Designing a minibinder for an RNA 2',3'-cyclic phosphodiesterase

The target is RNA 2',3'-cyclic phosphodiesterase from Mycoplasmatota.

Target sequence: MRIFIGIPFSEDIRKSLIDVQSSIQLISGKSKNTDEENLHLTLLFIGELDFNQVEELHCSLSALLNNVSYIKTKLTRINYFEKGNKKIVWVGIDDEKLIMQKLATNIKHAVEKLNIEVDQRPFKAHITLSREVDKLDIARLSQIEIPDKDLCIKQVIIYQSTRINGKLTYLPLYTYPLR

Starting minibinder sequence: MSLRERLRRRANRRRRARLAELEDEEFVMLMLRALGDDADEAGAAQRDSAFADRLDEAYEELMRR

The predicted pose of the binder on its target:
Amino acid sequence: MRIFIGIPFSEDIRKSLIDVQSSIQLISGKSKNTDEENLHLTLLFIGELDFNQVEELHCSLSALLNNVSYIKTKLTRINYFEKGNKKIVWVGIDDEKLIMQKLATNIKHAVEKLNIEVDQRPFKAHITLSREVDKLDIARLSQIEIPDKDLCIKQVIIYQSTRINGKLTYLPLYTYPLR
Amino acid sequence: MSLRERLRRRANRRRRARLAELEDEEFVMLMLRALGDDADEAGAAQRDSAFADRLDEAYEELMRR
Repeated sequence: MRIFIGIPFSEDIRKSLIDVQSSIQLISGKSKNTDEENLHLTLLFIGELDFNQVEELHCSLSALLNNVSYIKTKLTRINYFEKGNKKIVWVGIDDEKLIMQKLATNIKHAVEKLNIEVDQRPFKAHITLSREVDKLDIARLSQIEIPDKDLCIKQVIIYQSTRINGKLTYLPLYTYPLR
Repeated sequence: MSLRERLRRRANRRRRARLAELEDEEFVMLMLRALGDDADEAGAAQRDSAFADRLDEAYEELMRR
């Protein structure tokens, strides 16, 4: 099972992100938008785990996340990276107080205590909006308005990343409500 | 075109080929690591040679077991 730990968004935030994706499409050619149901923030990418490892992870995260408070933040700005001949477009999330970074680090340490190798990449809060973006008008990208509204993080999820009939699907295996 | 320019272009092609094989989220996380705190113009930063060095270092750390 290909596993990552992430955060879903409210319907209101997802609708705002869909509107941003539409604005990106108006200034680009072909692209692959992140499906609404797949919009997320990754806290930790883990990789391939077997069933027993996922169950151990579930037990550890249940204990770790039992008394973690809601996190209130906001979207920042749209950016992109070039990957091959195409672009990946993403939006940042404010973490100046390092609250999400500390949460991601605590989760990483819990996973390492299970003798699971974890990616040593530093956490940087972002949302991937579109992949394989062609002919992106960079000058106009900075003009797309990002909604100035609260992004409230209320739960953490263990996801399985899989393909169902060729479609990338993120299956929630375990959910941990924050408080 | 000088020998230095040819070697630089060859290194850039090898880097791009390795990066293209990463999953998109792995790629984004690697790029954000190499970018560090200078996130204002991430796409433009990718073309900087100093960024290329940081990216190669981040890639080698990713491939460590």

All structures and binding effects described here are predicted from computer models rather than measured.

1. The first candidate carries Val28Tyr, which is predicted to impair binding. Val28, in the binder's second helix, nestles against the target's Phe81, Ile88 and His126. With tyrosine there, the complex cannot be modelled reliably, perhaps because the ring is too large for the space. The starting design remains the baseline.

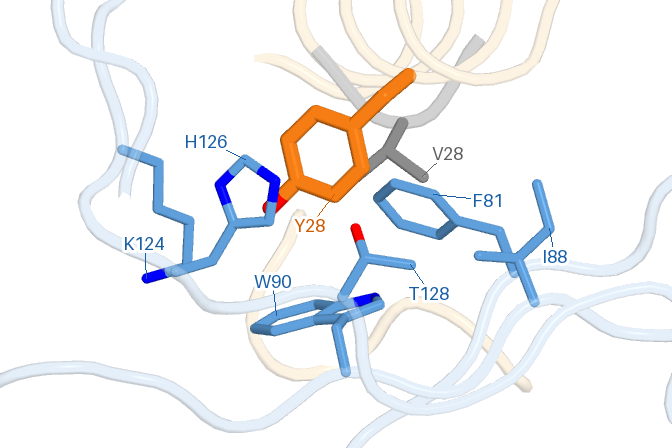
Val28Tyr near target Phe81, Ile88 and His126, with the old side chain gray, the new one orange and target residues blue. Each close-up shows one of several predicted models, with close polar atoms joined by dashes; the text follows the consensus of the predictions, so the two can differ.

2. Asp37Tyr brings a large predicted loss. Asp37 lies in a binder loop and has no consistent contact with the target, yet the tyrosine candidate has no dependable binding position. The contacts do not explain this.

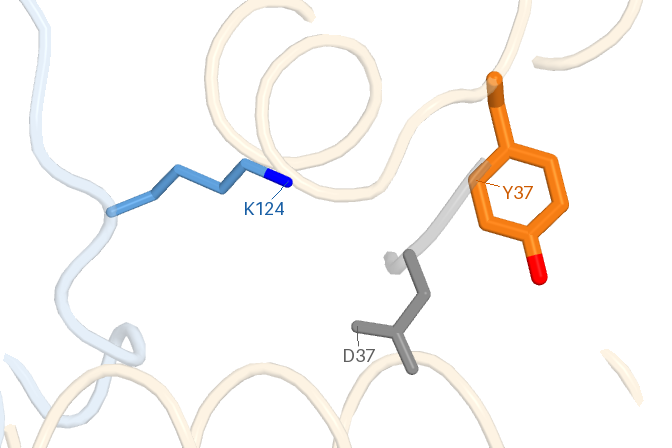
Asp37Tyr near target Lys124, with the candidate superimposed on the baseline pose.

3. Glu25Trp is expected to hurt. From the second helix, Glu25 hydrogen-bonds to the target's His126 and Thr128 and forms a salt bridge with its Arg131. Tryptophan is bulky and uncharged, so it probably cannot serve these polar partners, and the binder's placement becomes uncertain.

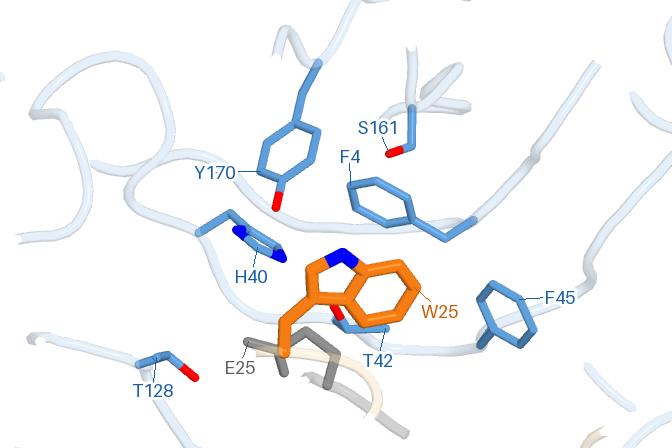
Glu25Trp with target residues including His40, Phe45 and Thr128.

4. For Asp40Pro, the predicted effect is positive. This binder loop residue gives up a salt bridge with the target's Arg77, and proline only grazes Arg77 and Asn79. Its neighbour Glu41, however, now rests against target Tyr80. Proline restricts the backbone and may hold the loop in a shape worth more than the lost charge pair. This candidate becomes the baseline.

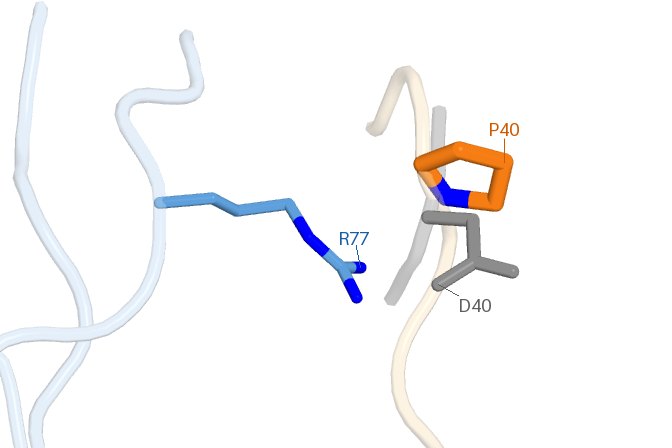
Asp40Pro beside target Arg77.

5. Leu30Tyr gives a predicted loss. Leu30, in the second helix, has no lasting target contact, whereas tyrosine lies against the target's Arg121. Binder Glu25, Glu26 and Val28 also gain contacts, but Arg33, Gly36 and Glu41 lose theirs with target Asp119, Lys124 and Tyr80, respectively. The rearrangement apparently costs more than it returns.

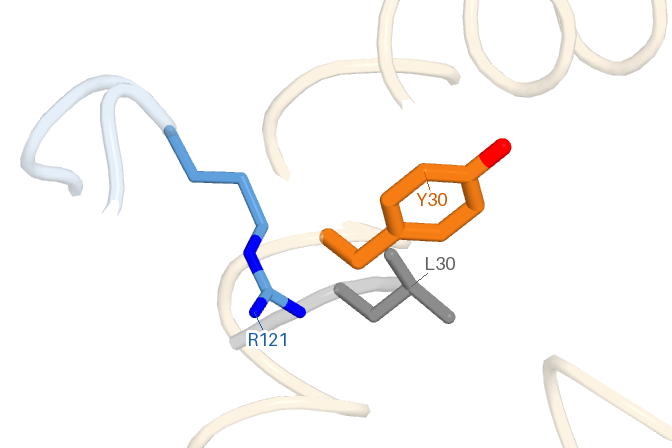
Leu30Tyr beside target Arg121.

6. Together, Leu22Phe and Asp38Val are predicted to impair binding. Both lie in binder loops. Position 22 keeps its backbone hydrogen bond to the target's Lys83, while position 38 loses a faint contact with target Arg77. Binder Glu26 and Val28 gain packing, but Phe27 leaves target Phe81, and Arg33 and Ala39 lose polar links. Neither mutation can be singled out as the cause.

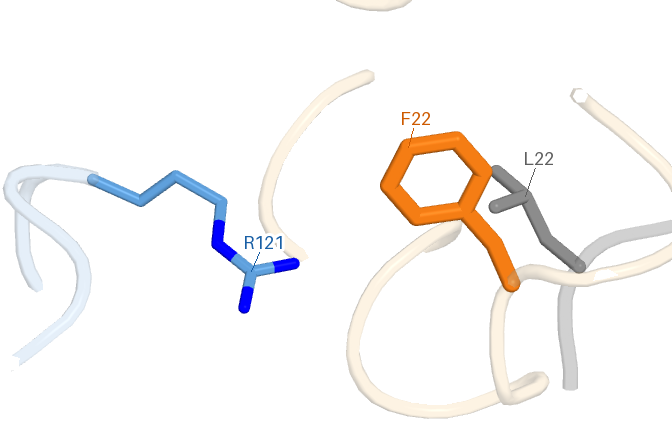
Leu22Phe with target Arg121.

7. The predicted effect of Leu30Val is negative. Valine only brushes the target's Arg121, and the binder loses backbone hydrogen bonds from Ala39 to target Asn79 and from Gly43 to target Tyr80. Leucine favors a helix more than either valine or tyrosine does, so it may support the interface indirectly.

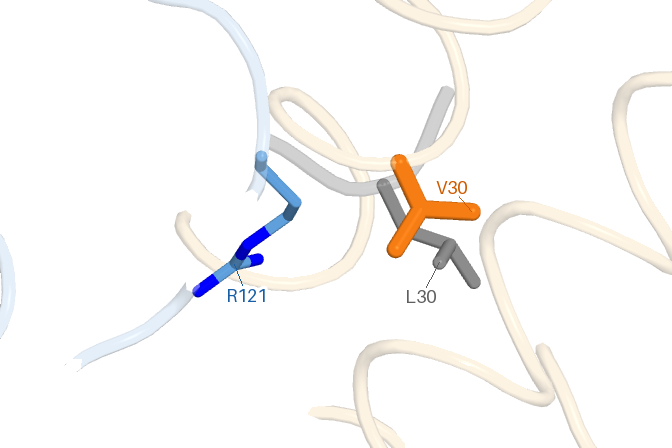
Leu30Val beside target Arg121.

8. Glu25Gly is expected to hurt badly. Removing the side chain removes the hydrogen bond to the target's Thr128 and the salt bridge with its Arg131, and no reliable complex emerges. Glycine may also loosen the helix, but it shares with tryptophan the lack of an acidic group, the likely common cause.

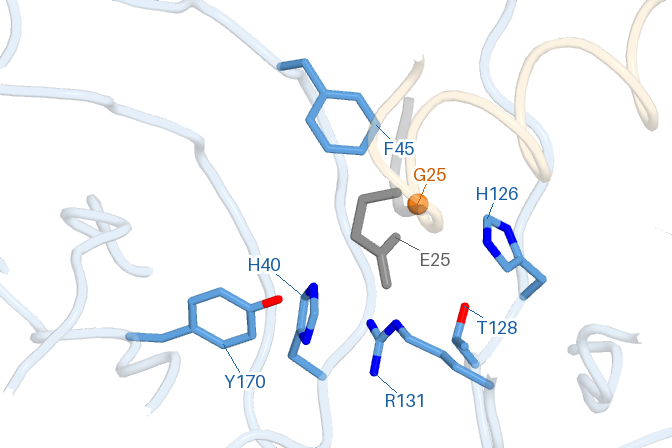
Glu25Gly with target residues including His126, Thr128 and Arg131.

9. Combining Phe27His with Arg65Glu produces a large predicted loss. In the baseline, Phe27 of the second helix packs against the target's Phe81, Glu82, Lys83 and Ile88, while the binder's terminal Arg65 just reaches target Ile46. The candidate has no well-defined binding position. A smaller, more polar ring may suit this partly hydrophobic patch poorly, but that effect cannot be separated from the charge reversal at 65.

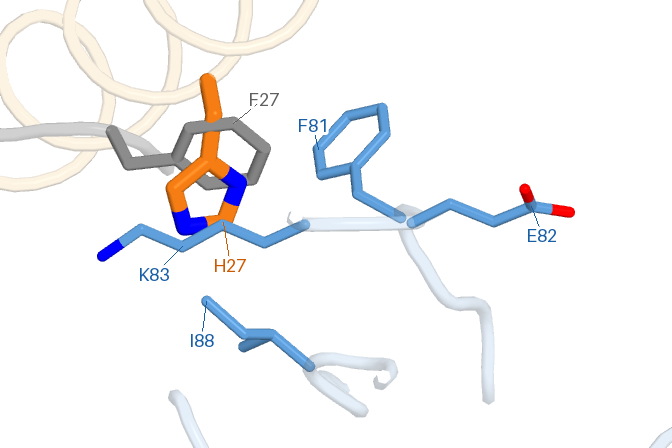
Phe27His near target Phe81, Glu82, Lys83 and Ile88, with the candidate superimposed on the baseline pose.

10. On its own, Arg65Asn is predicted to impair binding severely. Again the binder cannot be placed with confidence, which the loss of a glancing contact with target Ile46 does not explain. This sensitivity is a further reason not to blame the previous result on Phe27His alone.

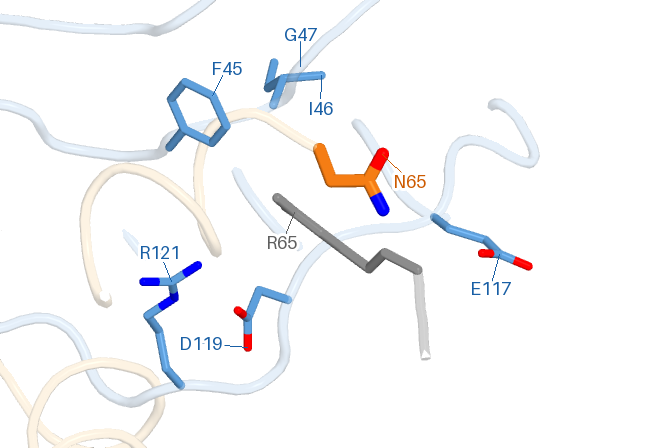
Arg65Asn near target Ile46, Glu117 and Asp119, with the candidate superimposed on the baseline pose.

11. Leu35Phe has a negative predicted effect. Leu35, in the second helix, packs against the target's Phe81 and Trp90, but phenylalanine keeps no regular contact. Binder Glu25, Val28 and Asp37 gain interactions, while Phe27 loses its packing on Phe81, and Gly36 and Ala39 lose backbone hydrogen bonds. The rigid ring seems to fit this aromatic surface less well than leucine.

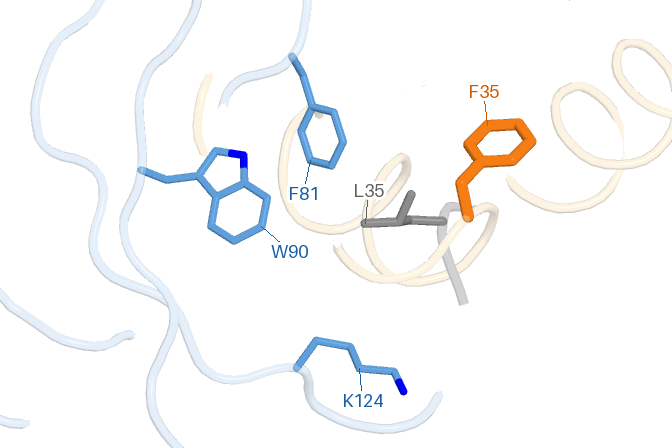
Leu35Phe near target Phe81, Trp90 and Lys124.

12. Glu41Asp yields a predicted gain. In the binder loop, glutamate lies against the target's Tyr80 and Ile138. Aspartate gives up Ile138 but stays on Tyr80 and adds a hydrogen bond to it. The shorter side chain keeps the charge and probably places it better. This candidate, which retains Pro40, becomes the baseline.

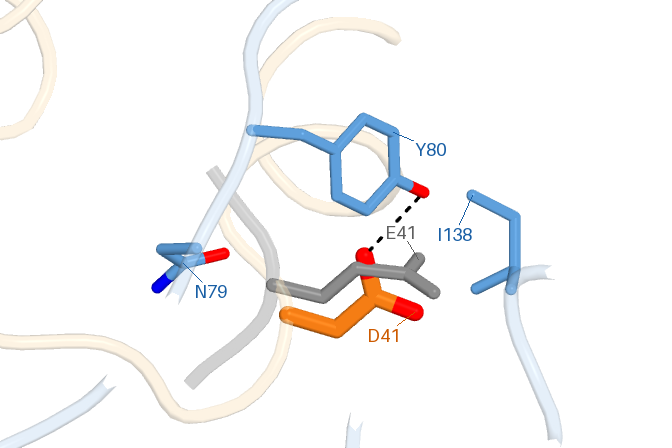
Glu41Asp near target Asn79, Tyr80 and Ile138.

13. Arg33Pro paired with Arg65Glu is expected to hurt. Arg33, in the second helix, packs against the target's Arg121 and Pro122, and proline keeps only Pro122. Position 65 loses its light touch on target Val118, Asp119 and Gln120. New contacts from binder Leu35 and Pro40 do not compensate. Proline may distort the helix and glutamate may be repelled by Asp119, but neither effect is isolated.

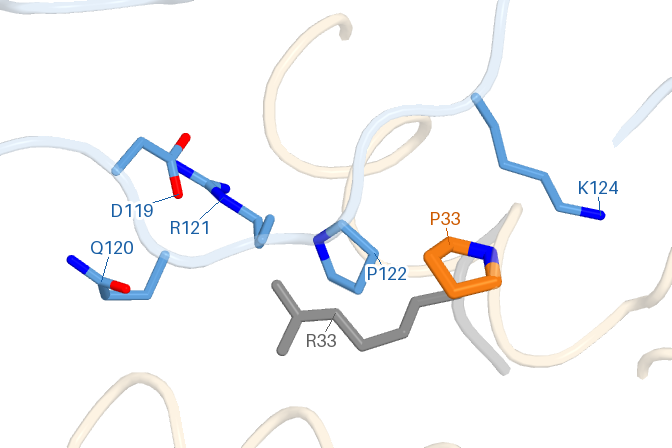
Arg33Pro near target Arg121 and Pro122.

14. A predicted loss follows from Glu26Arg. Glu26, in the second helix, lies against the target's Arg121 and makes a backbone hydrogen bond with it. The mutation sets a positive charge beside that arginine, and the binder adopts a different pose, plausibly because the charges repel.

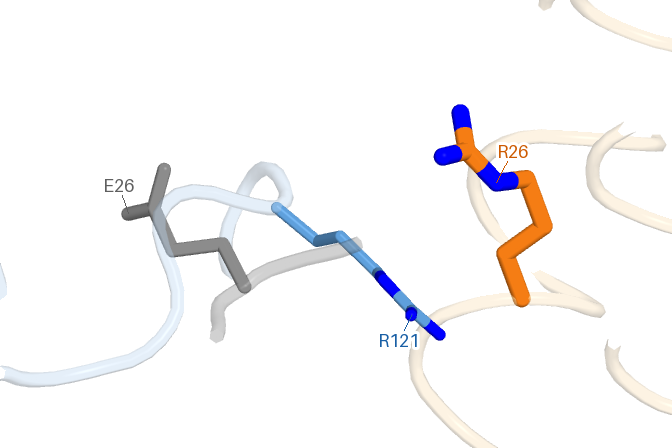
Glu26Arg beside target Arg121, with the baseline binder superimposed on the new pose.

15. For Glu25Lys, the predicted effect is strongly negative. The hydrogen bonds to target His126 and Thr128 and the salt bridge with target Arg131 disappear. The binder docks differently, with lysine against the target's Phe81. Bulky, minimal and positive replacements all fare worse here, which suggests that the acidic group itself matters.

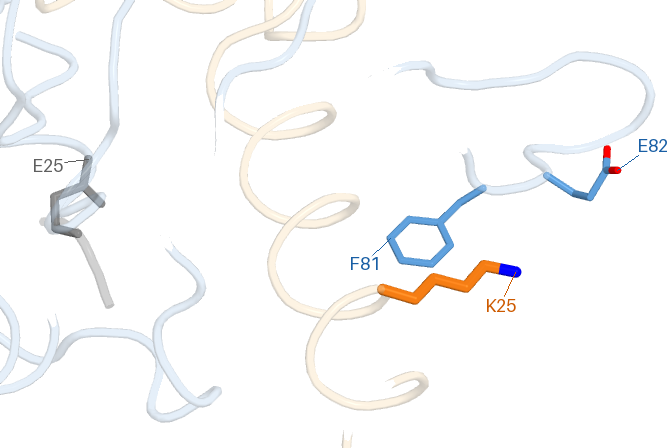
Glu25Lys near target Phe81 and Glu82, with the baseline binder superimposed on the new pose.

16. Arg47Lys together with Ala52Leu is predicted to improve binding. In the binder's third helix, lysine preserves arginine's salt bridge with the target's Glu82. Position 52, in the fourth helix, has no persistent target contact before or after. The contacts do not reveal the source of the gain, and neither mutation can take sole credit. Both are carried forward.

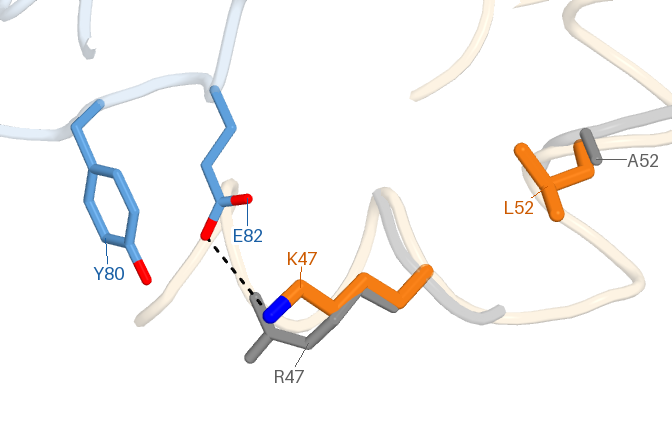
Arg47Lys and Ala52Leu, shown with target Tyr80 and Glu82.

The best design overall combines Asp40Pro, Glu41Asp, Arg47Lys and Ala52Leu. Its interface is modelled with confidence, and its predicted gain over the starting design is large.

Final minibinder sequence: MSLRERLRRRANRRRRARLAELEDEEFVMLMLRALGDDAPDAGAAQKDSAFLDRLDEAYEELMRR

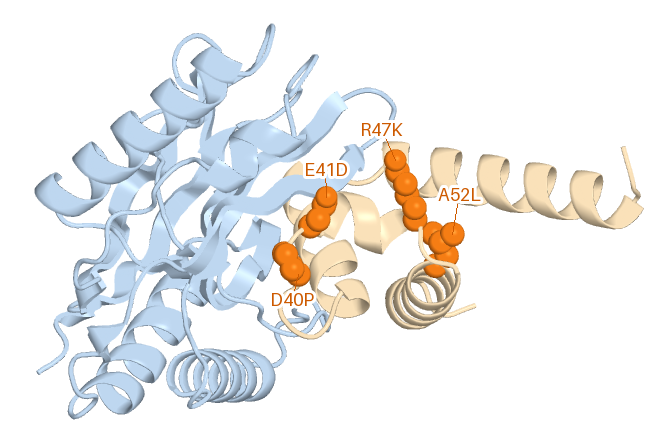
The final complex, with the target pale blue, the binder pale orange and side chains that differ from the start as orange spheres.

The predictions favor a binder whose second helix covers the target's Phe81, Ile88, Trp90 and His126 with hydrophobic side chains of the right size. Binder Phe27, Val28, Met31, Leu32 and Leu35 provide this surface, and aromatic replacements at 28 and 35 are expected to hurt.

Around that patch, the models favor complementary charges. Binder Glu25 has the strongest support, engaging target His126, Thr128 and Arg131. Binder Glu26 pairs with target Arg121, Asp24 with target Lys83 and Arg131, and Lys47 with target Glu82, although Asp24 is untested. Along the target strand bearing Asn79 and Tyr80, the preferred binder has proline at 40, a short acid at 41 and backbone hydrogen bonds from Ala39, Ala42 and Gly43.

The predictions argue against removing the acid at binder position 25 or placing a positive charge at 26. They also favor leaving binder Leu30, Asp37 and Arg65 in place, since replacing them brings predicted losses even though they have little or no contact with the target.